# Minibinder design review: a Fusarium TUDOR domain-containing protein

The target was the hypervirulence associated protein TUDOR domain-containing protein from Fusarium.

Target sequence: MSNNEENHDSSEIIPGHKRPHVSAYMQMPEFTVGDSVYYLRSDGSRDGPFLVATPPVGRKCALCYSDGRPFQNNAMISVDELEAN

Starting binder sequence: QLRITREQLLRTLFNYLFRARRRGNERIADELEEIIEEVEEAGGDLEALRRVFRRFRRLARENAEFFFKNPGLYILAEIEIVSEEEAEEEEEQ

Predicted starting complex, target first:
């Protein structure tokens, strides 16, 4: 049974309304700068590990090697192709 | 050389704030909130943003066990904060 059926305030639908100031940015933070990941290739192989070089935007981010060299010339990689190390 | 914009810096800081709160580390969470406020107040002022980024680097270095698995901490030394205009120029080059 849900609290949202008929006698609730519709303003409660917005995610994170109880969070004071970060809720809009926090809905799904899987990876961010400095995280170690594997890149999953379409043939099923795993490449890496790499570091996340930019914070994901639109579920895409750049990767780099441990010394900061860009992976694939700063190609924007989908987080769906990444796996946490 | 890694280059990130103000927006990318904010998003990174919010992601770490979320981790700090999930792990119950309120001291680090409070510091991150202050840093985020400083980024917001800096707007597009690159010198102010670079000062705030140095504050973040110091926090991360002092709390390495929280922020990064090895070698993630070292990447912070390779990050340069750039304006949106500089990021666009790099894309065109």
């Amino acid at each position: 049974m849900s609290n949202n059926e008929e006698n609730h305030d519709s303003s409660e639908i917005i995610p994170g309304h109880k969070r004071p100031h970060v809720s809009a940015y926090m809905q799904m933070p899987e990876f961010t700068v400095g995280d170690s990941v594997y890149y999953l290739r379409s043939d099923g192989s795993r490449d890496g590990p790499f570091l996340v070089a930019t914070p994901p935007v639109g579920r895409k981010c750049a990767l780099c090697y441990s010394d900061g060299r860009p992976f694939q010339n700063n190609a924007m990689i989908s987080v769906d192709e990444l796996e946490a190390n | 050389q890694l280059r990130i914009t103000r927006e990318q810096l904010l998003r990174t800081l919010f992601n770490y704030l979320f981790r700090a709160r999930r792990r119950g580390n309120e001291r680090i969470a409070d510091e991150l909130e202050e840093i985020i406020e400083e980024v917001e107040e800096a707007g597009g002022d690159l010198e102010a943003l670079r000062r705030v980024f140095r504050r973040f680097r110091r926090l991360a270095r002092e709390n390495a066990e929280f922020f990064f698995k090895n070698p993630g901490l070292y990447i912070l030394a390779e990050i340069e904060i750039v304006s949106e205009e500089e990021a666009e120029e790099e894309e065109e080059q």

All structures and binding effects described here were computed, and only experiments could confirm them.

## 1. T12I+N15V

The T12I+N15V candidate was predicted to bind less avidly than its parent, the starting design. In the parent's first helix, T12 rested against target V33, while N15 touched and hydrogen-bonded to target T32. Both mutations replaced polar groups with branched hydrocarbon, and the candidate could not be placed reliably on the target. Poor steric fit or lost polarity may have contributed, but the two mutations were not separated.

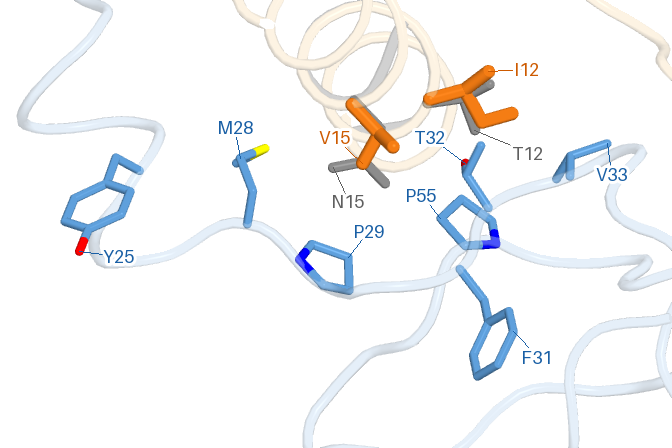
T12I+N15V near target T32, V33 and P55, with old side chains in gray, new ones in orange and target residues in blue. In every panel, a dashed line is a polar contact in that particular model; the text goes by what most predictions agree on, which may be fewer bonds.

## 2. L2I+E7H

For L2I+E7H, the computed consequence for complex formation was a loss relative to the parent. Binder L2, in the opening loop, had lain against target A53 and C64, whereas E7 in helix 1 had no lasting partner. No dependable bound arrangement emerged. Moving the branch point of residue 2 may have spoiled its fit, although an indirect effect of E7H remained possible.

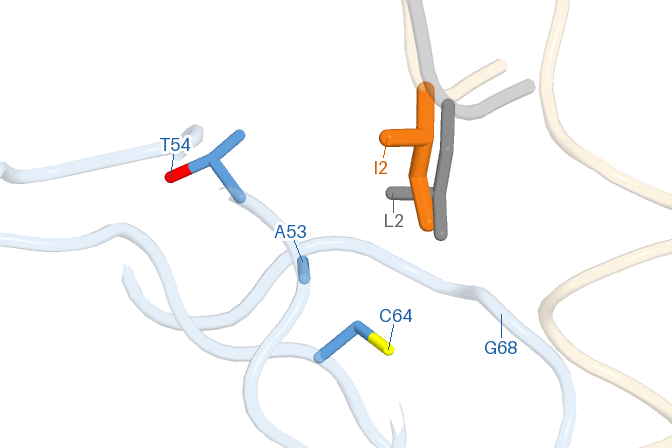
L2I beside target A53, T54, C64 and G68.

## 3. N15A+V52I+E78R

The N15A+V52I+E78R candidate was expected to show stronger binding than the parent. Binder A15 gave up the asparagine's hydrogen bond but still touched target T32. In helix 4, E78 had only grazed target D67; R78 lay against it and hydrogen-bonded to its backbone. Binder residue 52, in helix 3, had no steady contact in either form.

The binder also shifted on the target. A smaller residue 15 may have let helix 1 settle, and removing a negative charge near target D67 may have helped, but neither effect was isolated. All three mutations were carried forward in the new parent.

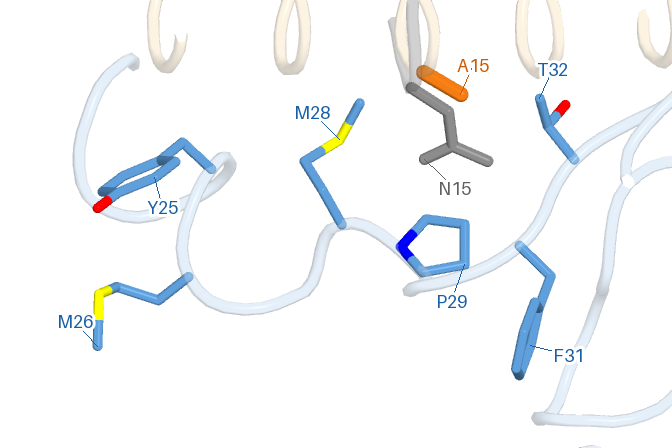
N15A with target Y25, M28, P29 and T32.

## 4. G72S+R78N

G72S+R78N was predicted to bind about as well as the parent and was not retained. Binder S72 in helix 4, like the glycine before it, only brushed target G34 and L51. N78 lost the arginine's hold on target D67, and binder L2 came away from target C64. Neither contact therefore appeared essential in this background.

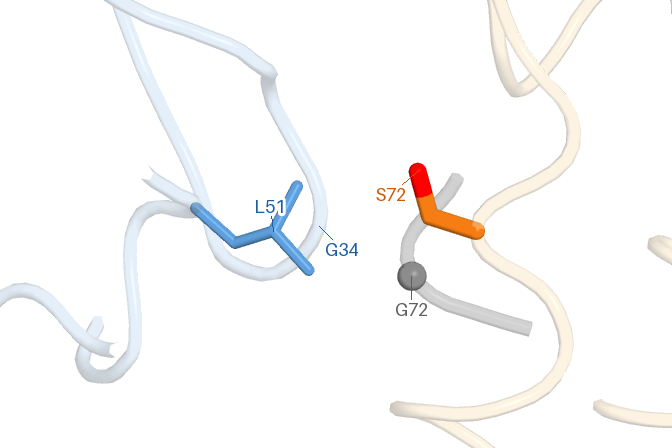
G72S next to target G34 and L51.

## 5. Q8E+E37V

Q8E+E37V made no appreciable difference to modelled complex formation, and the parent was kept. Binder E8 in helix 1 leaned on target P55 as glutamine had, consistent with their similar shapes. Residue 37 in binder helix 2 had no regular partner before or after. The binder moved, and its K69 gained a hydrogen bond to the backbone of target N85, without evident net benefit.

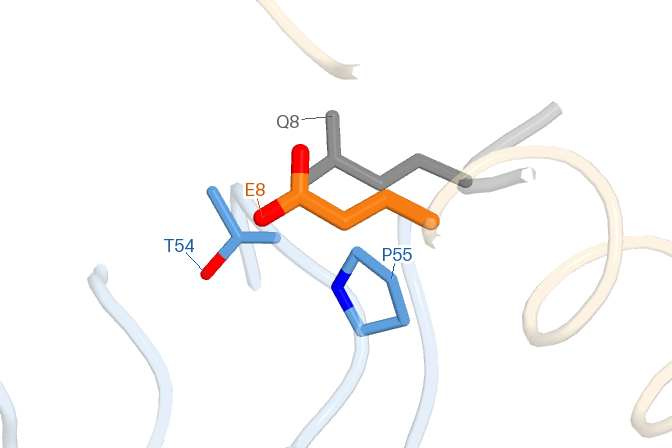
Q8E beside target T54 and P55.

## 6. Q8F+Y16H

The Q8F+Y16H candidate was expected to show far weaker binding than the parent. Binder Q8 had contacted target P55, while Y16 in helix 1 lay against target T32 and hydrogen-bonded to the V33 backbone. The candidate's position on the target was unresolved. The shorter histidine may have been unable to reach that backbone, though a bulky ring at position 8 could also have interfered.

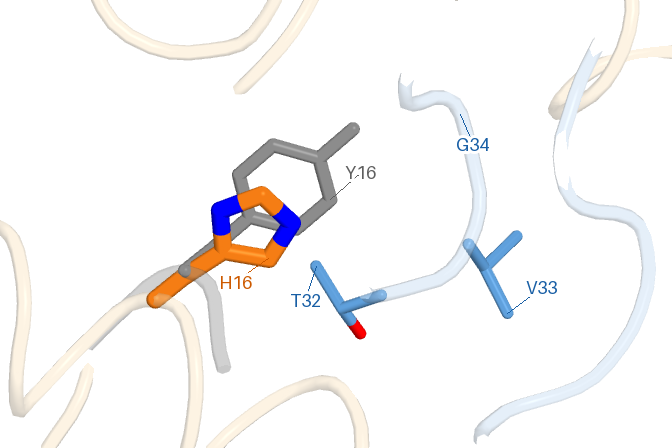
Y16H with target T32, V33 and G34.

## 7. Q8E+F18L+R21L

Q8E+F18L+R21L was predicted to bind about as avidly as the parent and was not carried forward. Along helix 1, E8 kept the contact with target P55, and L18 took over the phenylalanine's contact with target M28. Binder R21 had lacked a steady partner, but L21 met target R19, as did binder E33. These additions brought no overall advantage, though the result suggested that position 18 did not need an aromatic ring.

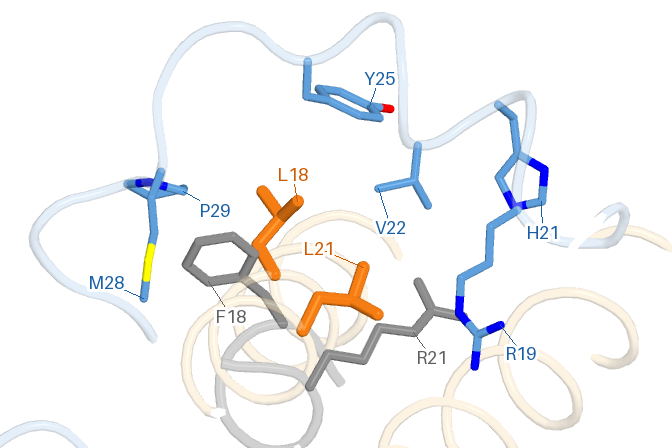
F18L+R21L near target R19, Y25 and M28.

## 8. Y16T+R19M

The computed effect of Y16T+R19M on complex formation was a large loss. In the parent's helix 1, Y16 engaged target T32 and V33, while R19 formed a salt bridge with target D35 and a hydrogen bond to the E30 backbone. Threonine lacked the tyrosine's reach, and methionine offered neither charge nor a side-chain hydrogen-bond donor. Either deficit could explain why no credible complex was obtained.

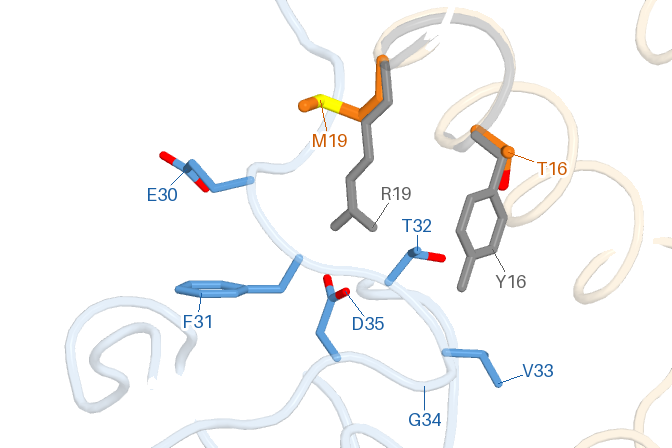
Y16T+R19M laid onto the parent's pose, with target E30, T32, V33 and D35.

## 9. L2Y+R11N+R19Y

L2Y+R11N+R19Y was expected to bind much more weakly than the parent. Binder L2 had touched target C64, R11 in helix 1 had stretched across target P55 and V57, and binder R19 had linked target E30 and D35. The mutations enlarged the first side chain, shortened the second and removed two positive charges. Without a trustworthy placement, the damage could not be traced to any one site.

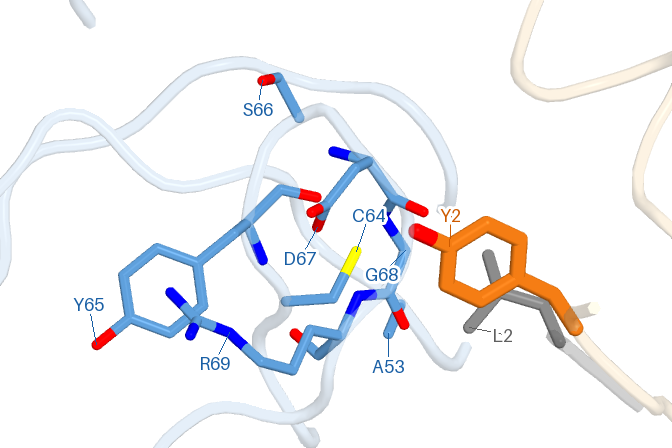
L2Y superimposed on the parent's pose, near target A53, C64 and G68.

## 10. R11K+T12S+Y16F

The R11K+T12S+Y16F candidate was predicted to bind far less avidly than the parent, and its binding mode was uncertain. Lysine shortened the side chain lying on target P55 and V57, serine removed a methyl group beside target V33, and phenylalanine deleted the hydroxyl that presumably bonded to the V33 backbone. Each mutation was conservative, so at least one of these positions seemed to demand a precise fit, unless small costs had accumulated.

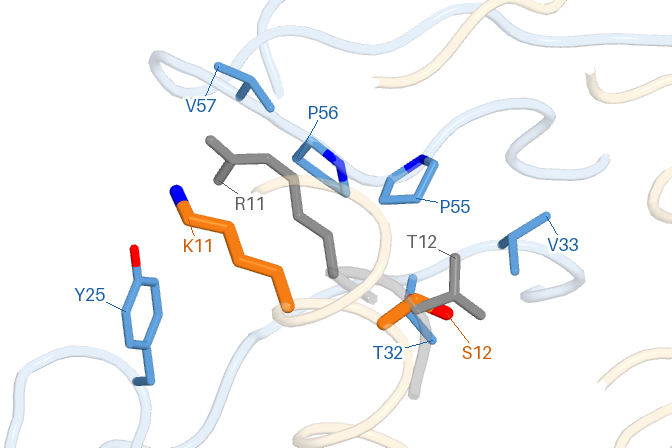
R11K+T12S with target V33, P55 and V57.

## 11. Q8E+F18R

For Q8E+F18R, the modelled result was a loss in complex formation relative to the parent. Binder Q8 and F18 had contacted target P55 and M28, respectively; their replacements could not be located with confidence. Since Q8E had been tolerated in candidates 5 and 7, F18R was the likelier cause, plausibly because a charged group suited the methionine's nonpolar surface poorly.

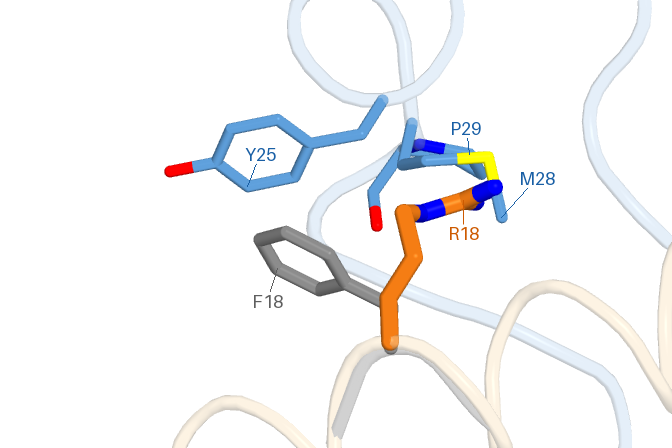
F18R overlaid on the parent's pose, beside target Y25, M28 and P29.

## 12. A15G+F18K

The A15G+F18K candidate was expected to show much weaker binding than the parent. Binder A15 had sat against target T32 and F18 against target M28, and no convincing interface replaced that arrangement. Lysine again put charge at a hydrophobic contact. Glycine removed the alanine's methyl group and may also have loosened helix 1, since its flexibility tends to destabilize helices.

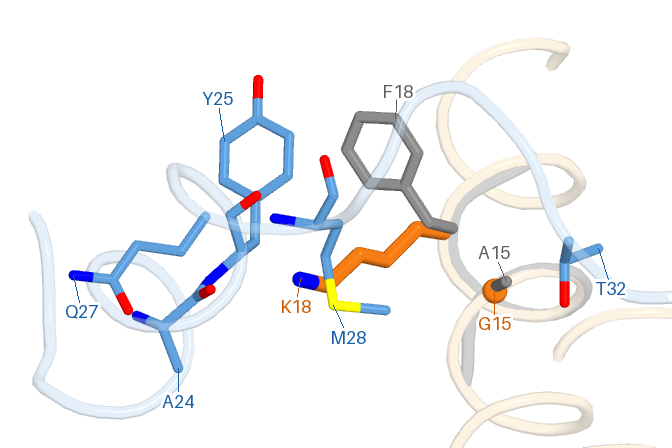
A15G+F18K placed on the parent's pose, with target Y25, M28 and T32.

## 13. R19F+R78E

R19F+R78E was predicted to bind far less avidly than the parent and gave no reliable bound structure. Phenylalanine could not reproduce the polar bonds from binder R19 to target E30 and D35, while E78 returned a negative charge to the neighborhood of target D67. Candidate 4 had tolerated losing R78, which cast suspicion on R19F, although charge reversal could have cost more than a neutral replacement.

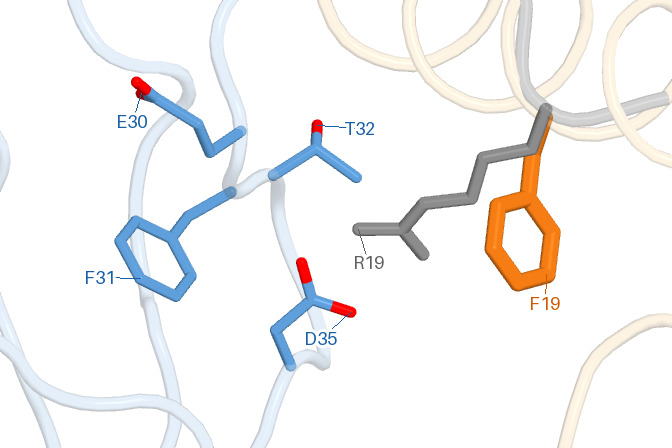
R19F laid onto the parent's pose, near target E30, T32 and D35.

## 14. I4V+T12R+R19H

I4V+T12R+R19H brought a large loss in computed complex formation. In the parent, loop residue I4 had skimmed target A53, T12 had rested on target V33, and R19 had bonded to target E30 and D35. The new contacts could not be established. Arginine may have been too large for position 12, and a short, mostly neutral histidine was probably a poor salt-bridge partner.

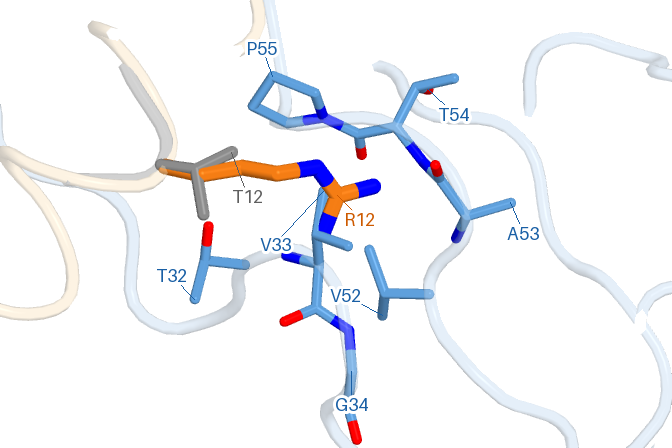
T12R superimposed on the parent's pose, among target V33, A53 and P55.

## 15. F18L+I79M

The F18L+I79M candidate was expected to show far stronger binding than the parent. Binder L18 preserved the contact with target M28. In the loop after helix 4, I79 had scarcely reached target V33, whereas M79 nestled against both V33 and A53. Elsewhere, binder R19 gained contact with target M28 and binder Y74 with target D67, while R78 lost its hydrogen bond to that aspartate's backbone.

The longer, flexible methionine plausibly filled a hydrophobic patch better than isoleucine. F18L had accompanied no gain in candidate 7, which supported this reading, but I79M was never tested alone. Both mutations were carried forward in the new parent.

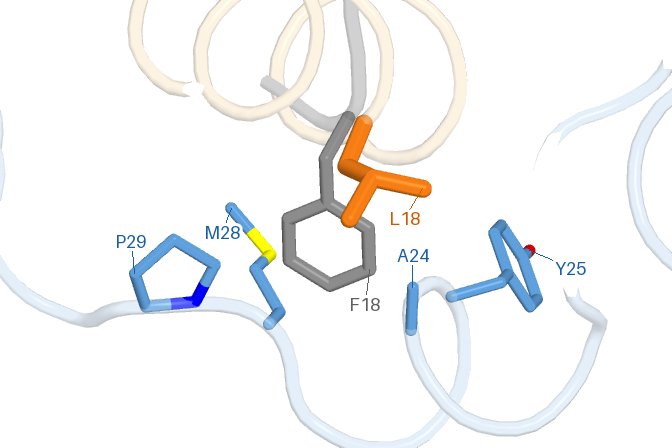
F18L with target Y25, M28 and P29, the old binder laid onto the new pose.

## 16. T12H+F68N

T12H+F68N was predicted to bind much less avidly than the new parent. Binder T12 had contacted target V33, and loop residue F68 had covered target G34. The candidate had no well-defined position on the target. Histidine may have crowded the threonine's site, while asparagine removed a flat ring suited to lying over a glycine; their separate costs were unknown.

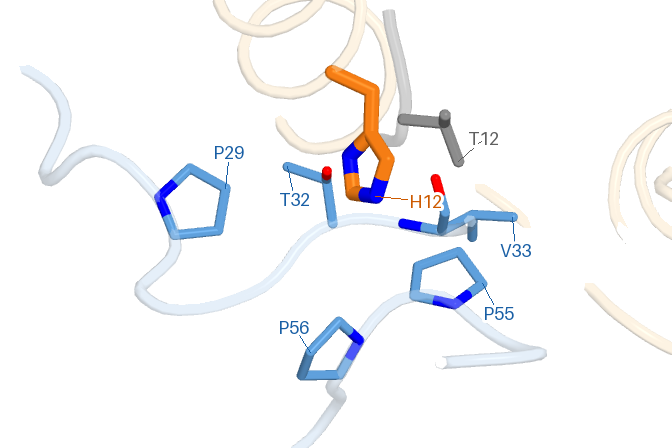
T12H near target T32, V33 and P55.

## 17. A15K+E26S

The predicted consequence of A15K+E26S for complex formation was a large loss. Binder A15 had been tucked against target P29 and T32, whereas E26 in helix 2 had no persistent contact. Although the candidate's interface could not be resolved, a long, charged lysine in a space suited to alanine seemed the likelier problem.

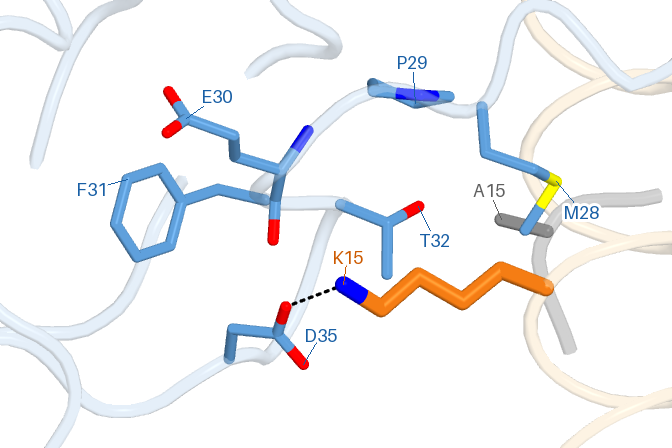
A15K among target M28, P29, E30 and T32.

## 18. L2F+R11E

The L2F+R11E candidate was expected to show far weaker binding than the parent, and no dependable complex emerged. In this parent, L2 only grazed target A53 and G68, while R11 still lay across target P55 and V57. Glutamate shortened residue 11 and reversed its charge, possibly undoing that packing, but crowding by binder F2 could not be excluded.

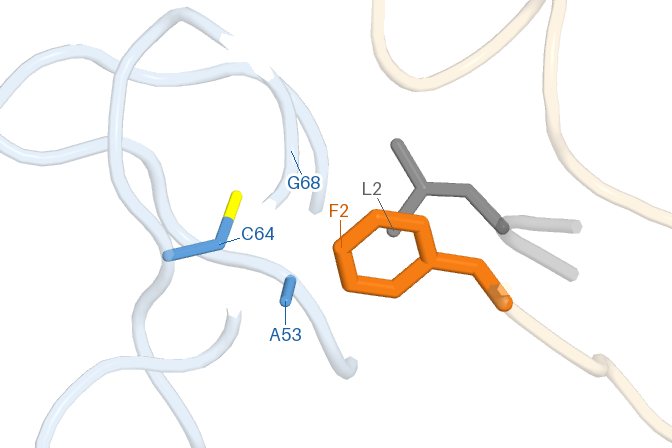
L2F beside target A53, C64 and G68.

## What the predictions favored

The best design was candidate 15, carrying N15A+F18L+V52I+E78R+I79M. It was predicted to bind far better than the starting design, with a confidently modelled interface.

Final binder sequence: QLRITREQLLRTLFAYLLRARRRGNERIADELEEIIEEVEEAGGDLEALRRIFRRFRRLARENAEFFFKNPGLYILARMEIVSEEEAEEEEEQ

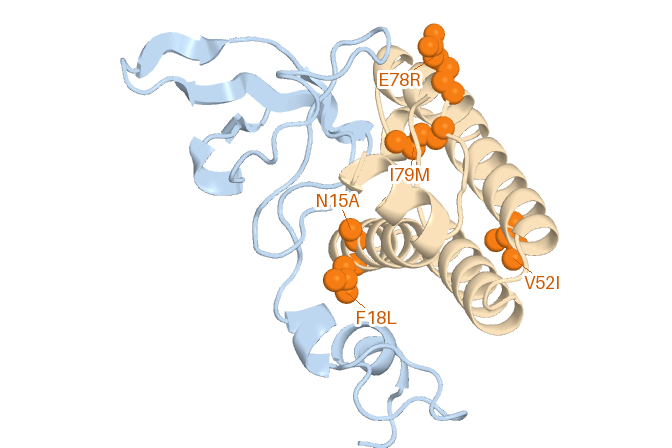
The whole final complex, with the target in pale blue, the binder in pale orange and side chains that differ from the start as orange spheres.

Binder helix 1 carried most of the interface. The predictions favored a long R11 across target P55 and V57, a compact T12 against target V33, and a small A15 against target P29 and T32. They also favored polar anchors: Y16 bonded to the target V33 backbone, and binder R19 to target D35 and the E30 backbone. Position 18 suited a hydrophobe, leucine or phenylalanine, against target M28, while position 8 accepted glutamine or glutamate beside target P55. Binder F14, on target P20 and Y25, and binder R22, on target M28, were never varied. Binder R21 remained close to the like-charged target R19, though the candidate that replaced it showed no predicted gain.

A second, largely hydrophobic surface came from helix 4 and its flanking loops. Here the favored design placed F68 on target G34, P71 on target L51, I75 on target L51 and C64, Y74 on target D67, and a flexible M79 on target V33 and A53. The hydrogen bond from binder R78 appeared dispensable.

The predictions disfavored every candidate that replaced binder L2, R11, T12, Y16 or R19, put a positive charge at position 18, or placed glycine, valine or lysine at position 15. Because mutations always came in combination, these preferences remained inferences, especially for the peripheral L2. Overall, the predictions favored preserving the close fit and polar anchors of helix 1 while extending nonpolar contact toward target V33 and A53.